The target is the ribosomal silencing factor RsfS from Thermotogota: MRDVLEELRLLLKLMREKEAIDPVVLDMRKTPLPTDYFVIVTANSQIHMGALRDAIVEFFESNGHPLIYFDKGTNYDWLLIDAGDIVVHVFTQRGREFYDLEGLWETTAVRLD

The starting nanobody, numbered sequentially along its chain: QVQLVESGGALVQPGGSLRLSCAASGFTSRLYIDRWYRQAPGKEREWVAYIYSLQGRTSYEDSVKGRFTISRDDARNTVYLQMNSLKPEDTAVYYCAKLELSRRYKLDHSWGQGTQVTVSS

In silico complex, binder last:
């Protein structure tokens, strides 16, 4: 049986090894959204965003965790990987500040860490 | 499609006040951030103020804090920017924007056409 908190811990470890910046985990279970966790990280470039996306996709697939959707382009300030109960958001610093996803959910989601 | 129409821009004297309006129409999510931006001639568009749909929390860029107030009227689907103690540095085209939740957990953005505010002695 899969332990989601352990999977999140391993995902965070991977992202730190791949030099993702300022990772944040939000517990979304009390929001109206049909997912349990957001993982939000910053990449230092669009090339780094693509590398993080590819590593995260491989992480889920190699752990037998089917993906619903992921962004495949490289010309974005925001890439999304939807693993169902976990949604990973990879931003440039500019994109993270512009969209302010953490601000939108500040009062209804619970920040872990 | 969300459509945003700004109004209320004018020529005012330094120290004056002005209230901008941004009327939204079309389909909107209940989860959104309403925003005001401004763009002075020869400069990049910069953030001014945000208001979040959840609990009406607000945030302001430092140079306008204490002088500008963002608010919204949910019945009219309209966002306001009350600008007090205006300075020549506030001269710009003011844009409203709405960032609203999409089906893929992302935010889609919409922009208004802008309204000119000129503060001159």
């Amino acid at each position: 049986m899969r332990d989601v908190l352990e999977e999140l811990r391993l995902l965070l470890k991977l992202m730190r090894e791949k030099e993702a910046i300022d990772p944040v985990v939000l517990d979304m279970r009390k929001t109206p959204l049909p997912t349990d966790y957001f993982v939000i990280v910053t990449a230092n470039s669009q090339i780094h965003m693509g590398a993080l996306r590819d590593a995260i996709v491989e992480f889920f697939e190699s752990n037998g965790h089917p993906l619903i959707y992921f962004d495949k382009g490289t010309n974005y300030d925001w890439l999304l990987i939807d693993a169902g109960d976990i949604v990973v958001h990879v931003f440039t610093q500019r994109g993270r500040e512009f969209y302010d996803l953490e601000g939108l959910w500040e009062t209804t989601a619970v920040r872990l860490d | 499609q969300v459509q945003l129409v700004e109004s209320g821009g004018a020529l005012v004297q330094p120290g004056g006040s002005l209230r901008l309006s941004c009327a939204a129409s079309g389909f909107t999510s209940r989860l959104y951030i309403d925003r005001w931006y401004r763009q002075a001639p020869g400069k990049e568009r910069e953030w001014v103020a945000y208001i979040y749909s959840l609990q009406g929390r607000t945030s302001y860029e430092d140079s306008v804090k204490g002088r500008f107030t963002i608010s919204r009227d949910d019945a009219r689907n309209t966002v306001y920017l009350q600008m007090n103690s205006l300075k020549p540095e506030d001269t710009a085209v003011y844009y409203c924007a709405k960032l609203e939740l999409s089906r893929r957990y992302k935010l889609d953005h919409s922009w208004g056409q802008g309204t000119q505010v000129t503060v001159s002695s």

All structures and binding changes here are computed predictions, not laboratory measurements.

Binder Tyr105, in CDR3, lies against target Leu33, Pro34, Thr35, Phe38, Leu80 and Val87, while binder Lys106 forms a salt bridge with target Asp71. Claim: the Y105R, K106F variant is a better predicted binder than the start. Agree or disagree?

Result: Disagree; predicted binding is far worse. No reliable pose emerges. Burying a charge and losing a salt bridge could both hurt, but their effects cannot be separated.

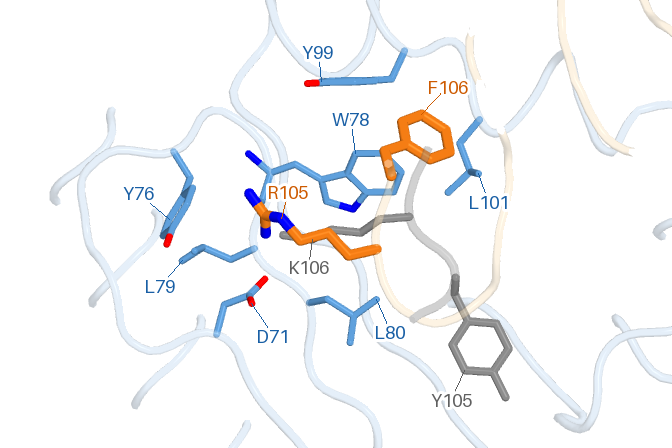
Y105R and K106F overlaid on the earlier pose near target Asp71, Trp78 and Leu80, with old side chains gray, new ones orange and target residues blue. The close-ups each come from a single predicted structure, whose polar contacts are dashed; some don't hold up in repeat predictions, and the text doesn't count them.

Binder Leu54, in CDR2, grazes target Leu104, Thr107 and Thr108, and binder Leu99, in CDR3, rests on target Tyr99. Can I order L54A with L99W without worrying about losing binding?

Result: No, predicted binding drops sharply. The binder's placement becomes uncertain. Tryptophan may be too bulky here, though the alanine could also contribute.

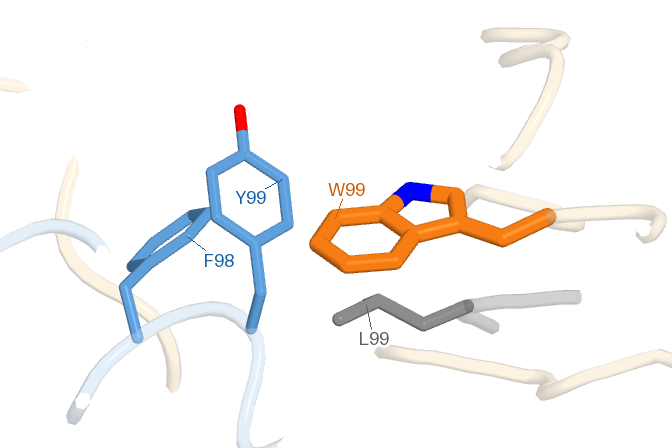
L99W beside target Phe98 and Tyr99.

Besides pairing with target Asp71, binder Lys106 touches target Trp78 and Leu80 and hydrogen-bonds to the Trp78 backbone. K106D: keep or toss, binding-wise?

Result: Toss; modelled binding worsens greatly, with no dependable pose. Aspartate probably replaces attraction to target Asp71 with repulsion, and lacks lysine's long stem for packing.

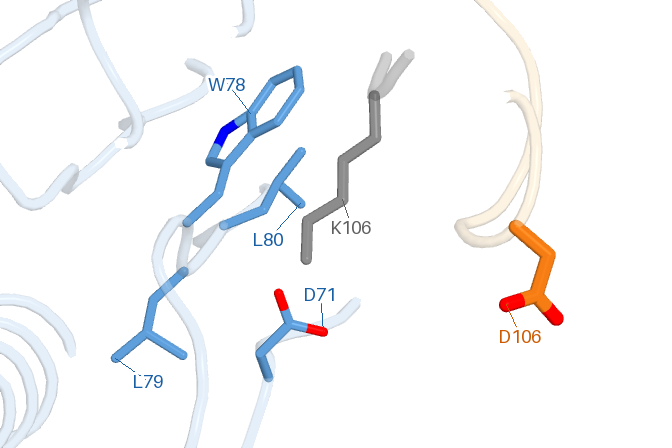
K106D overlaid on the earlier pose near target Asp71, Trp78 and Leu80.

Binder Tyr52, in CDR2, hydrogen-bonds to target Asp100 and sits against it, Gly103 and Leu104. Claim: Y52H improves on the running best. Agree or disagree?

Result: Disagree; it is predicted to bind worse. Its contacts are uncertain, but the smaller ring may span these target residues less well.

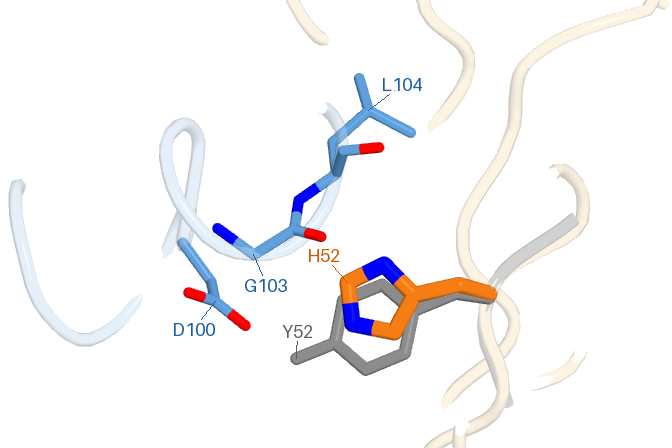
Y52H overlaid on the earlier pose near target Asp100, Gly103 and Leu104.

Binder Arg35, in CDR1, hydrogen-bonds to the backbone of target Phe98 and Tyr99, next to the patch that binder Tyr52 covers. Can I safely order R35Q with Y52R?

Result: No, binding is expected to drop. The pose is unreliable. Glutamine may lack the reach, and arginine may not replace the ring's packing, but neither mutation is isolated.

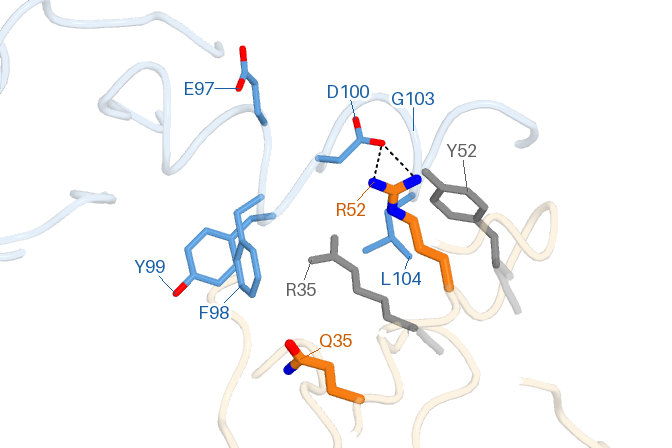
R35Q and Y52R near target Phe98, Tyr99 and Asp100.

Binder Gln55, in CDR2, leans on Thr107 in a target helix. Q55S: keep or toss?

Result: Keep; predicted binding improves, making this the running best. Serine only brushes target Glu106 and Thr107, and binder Arg57 loses its hydrogen bond to the target Gly103 backbone, so the contacts do not explain the gain.

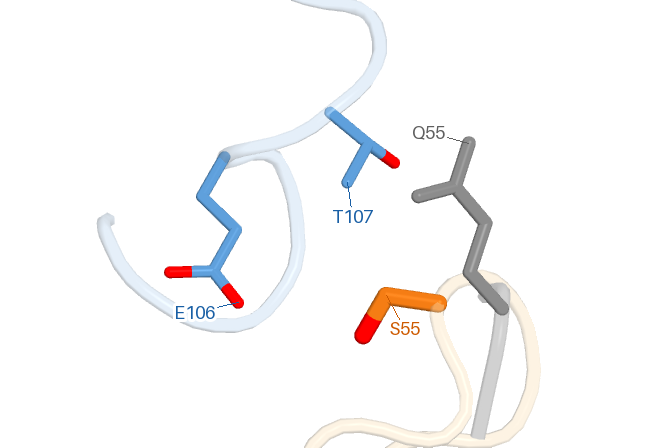
Q55S beside target Glu106 and Thr107.

Binder Leu31, in CDR1, touches target Trp105, and binder His109, in CDR3, touches target Phe98. Claim: the L31I, H109F variant beats the running best. Agree or disagree?

Result: Agree, it is predicted to bind better, and both mutations carry forward. Isoleucine reaches target Leu104 as well as Trp105, while phenylalanine stays on target Phe98. Either could help by improving hydrophobic packing.

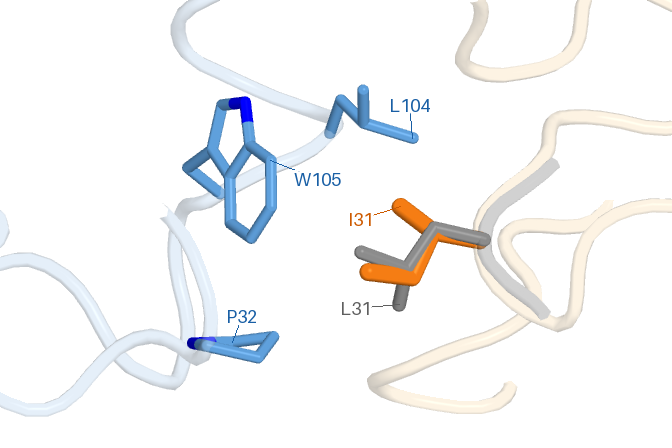
L31I near target Pro32, Leu104 and Trp105.

Binder Tyr32, in CDR1, makes only glancing contact with target Leu104. Can I order Y32S without losing binding?

Result: Yes, computed binding improves greatly, and Y32S joins the running best. Serine also hardly meets the target, but binder Ile33 gains contact with target Asp100, and binder Leu99 with target Phe98. Removing a bulky ring may let other residues settle closer.

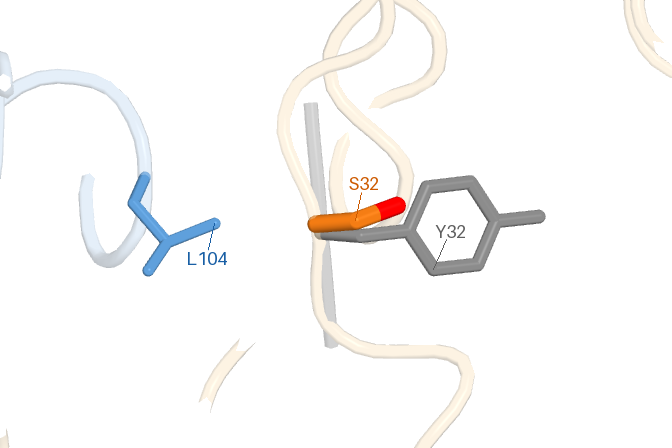
Y32S near target Leu104.

Binder Leu107, in CDR3, nestles among target Trp78, Tyr99 and Leu104. L107Y: keep or toss, binding-wise?

Result: Toss; predicted binding is far worse. No trustworthy pose remains. This hydrophobic site probably has no room for a larger ring with a polar tip.

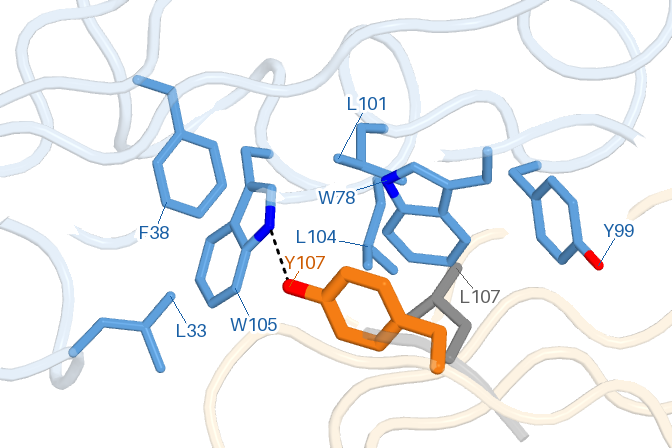
L107Y among target Trp78, Tyr99, Leu101 and Leu104.

Binder Tyr105 covers the target patch around Leu33, Phe38 and Val87 and hydrogen-bonds to the target Pro34 backbone. Claim: Y105W outdoes the running best. Agree or disagree?

Result: Disagree; modelled binding is worse. Tryptophan retains the packing partners and adds target Asp82, hydrogen-bonding there instead of to Pro34. Tyrosine's shape and backbone bond seem to matter more than the extra contact.

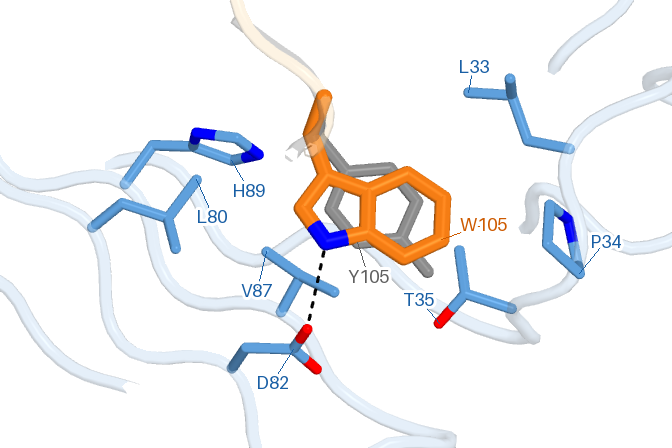
Y105W near target Pro34, Leu80, Asp82 and Val87.

In the running best, binder Leu54 rests on target Trp105 and binder Phe109 on target Phe98. Can I order L54I with F109V without worry?

Result: Yes, binding is expected to improve, and both are kept. Isoleucine adds target Leu104 and valine adds target Tyr99, although binder Ser55 loses a hydrogen bond it had by now formed with target Glu106. These beta-branched side chains may fit more snugly, but neither can be credited alone.

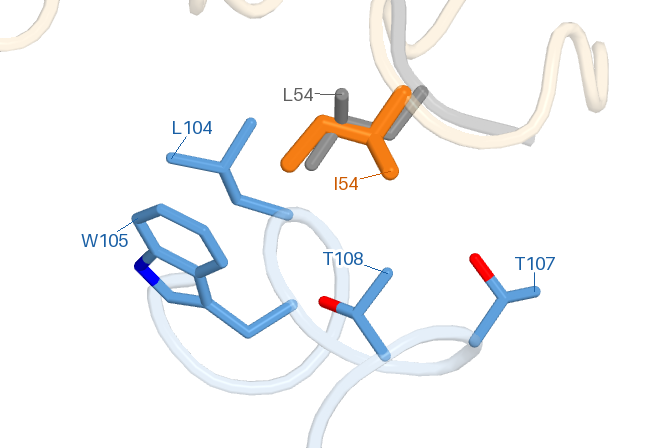
L54I beside target Leu104 and Trp105.

Binder Leu99 now contacts both target Phe98 and Tyr99. L99I: keep or toss?

Result: Toss; computed binding worsens. Isoleucine holds only target Phe98, though binder Leu107 picks up target Leu101. Branching closer to the backbone probably makes it harder to touch both aromatic residues.

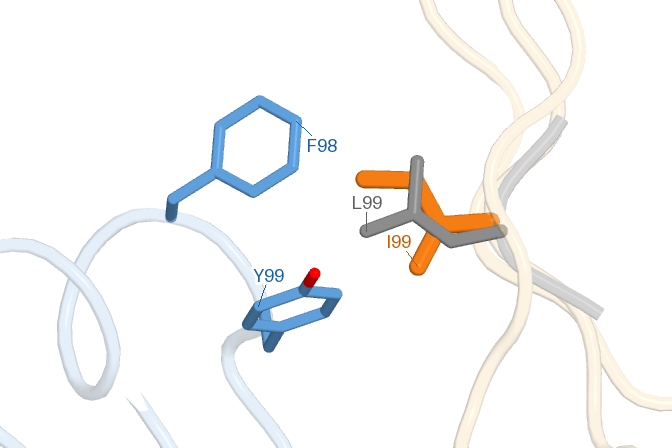
L99I beside target Phe98 and Tyr99.

Binder Ile54 sits against target Leu104 and Trp105. Claim: the I54F variant is a better predicted binder than the running best. Agree or disagree?

Result: Disagree; predicted binding weakens. Phenylalanine meets target Pro32 and Thr108 instead, suggesting that the ring cannot fit where isoleucine does and moves to a less useful spot.

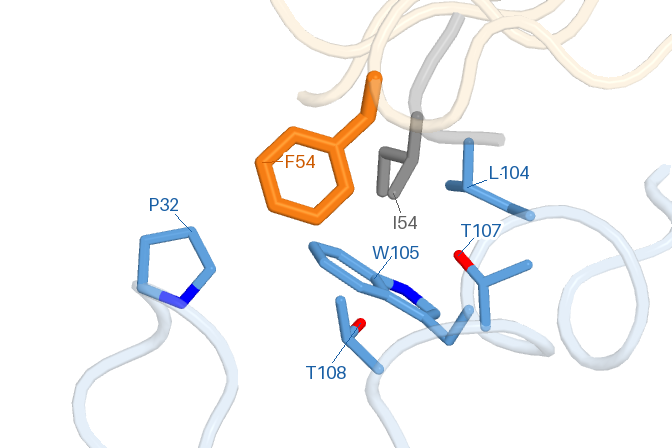
I54F near target Pro32, Leu104, Trp105 and Thr108.

Binder Ser55 touches target Thr107, while binder Lys106 engages target Asp71, Trp78 and Leu80. Can I order S55Y with K106V and expect binding to survive?

Result: No, predicted binding falls steeply. Tyrosine still touches target Thr107, but valine retains only packing against target Trp78. Binder Arg57 regains its bond to target Gly103, and binder Leu107 reaches target Leu101. Losing lysine's salt bridge and backbone bond is the likely cost, consistent with K106D, though S55Y may contribute.

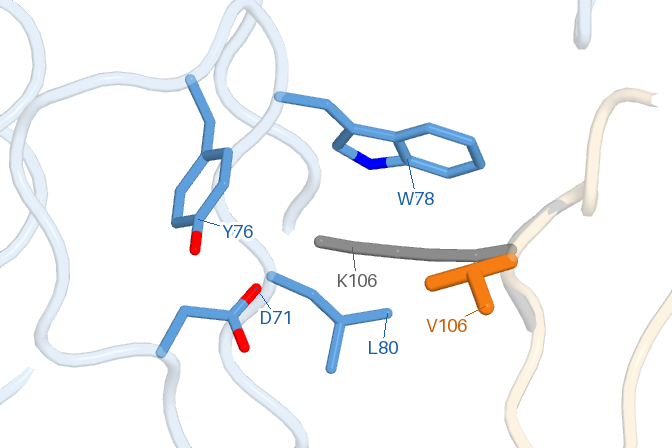
K106V near target Asp71, Trp78 and Leu80.

Binder Tyr52 covers target Asp100, Gly103 and Leu104, and binder Arg57 lies against target Glu106 in a salt bridge. Y52H with R57K: keep or toss?

Result: Toss; modelled binding is much worse. The hydrogen bond to target Asp100 and the salt bridge to Glu106 survive, but packing against both disappears. Binder Ile33 also loses target Asp100, and binder Ile54 loses target Leu104 and Trp105. Preserving polar links is apparently not enough.

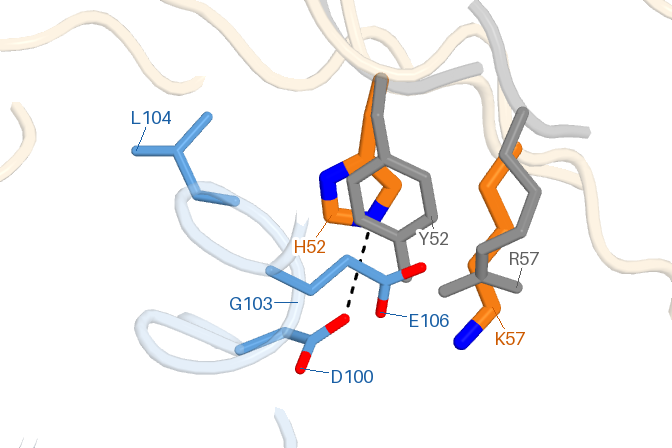
Y52H and R57K near target Asp100, Leu104 and Glu106.

Binder Val109 contacts target Phe98 and Tyr99, and binder Tyr52 hydrogen-bonds to target Asp100. Claim: the Y52H, V109I variant beats the running best. Agree or disagree?

Result: Disagree; it is predicted to bind far worse. Histidine leaves target Asp100 and bonds to the Gly103 and Leu104 backbone, while the new isoleucine misses target Tyr99. Binder Ile33 and Leu99 lose target Asp100 and Phe98, respectively. Y52H probably contributes, since it also hurts alone.

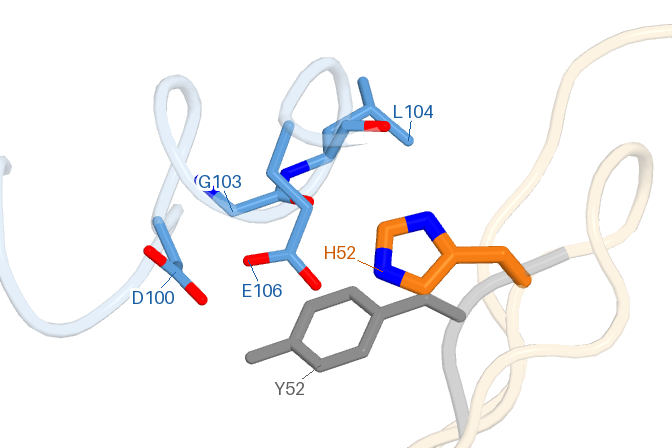
Y52H near target Asp100, Gly103 and Leu104.

The overall best carries L31I, Y32S, L54I, Q55S and H109V and is predicted to bind far better than the start, with a confidently modelled interface: QVQLVESGGALVQPGGSLRLSCAASGFTSRISIDRWYRQAPGKEREWVAYIYSISGRTSYEDSVKGRFTISRDDARNTVYLQMNSLKPEDTAVYYCAKLELSRRYKLDVSWGQGTQVTVSS

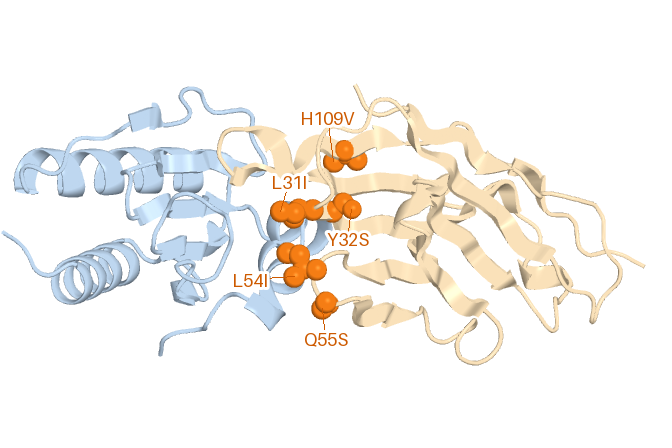
The final complex, with the target pale blue, the binder pale orange and side chains that differ from the start as orange spheres.

The predictions favor a binder that covers target Phe98, Tyr99, Leu104 and Trp105 with compact hydrophobic side chains: isoleucine at binder positions 31, 33 and 54, leucine at 99 and 107, and valine at 109. Shape matters, since even isoleucine substitutes poorly at 99. They also favor residues that combine packing with a polar link: binder Tyr52 with target Asp100, binder Tyr105 with the target Pro34 backbone, binder Lys106 with target Asp71 and, less certainly, binder Arg57 with target Glu106. At binder positions 32 and 55, a small serine is preferred.

The predictions argue against aromatic rings at binder positions 54 and 107, histidine at 52, tryptophan at 105, and a negative charge at 106.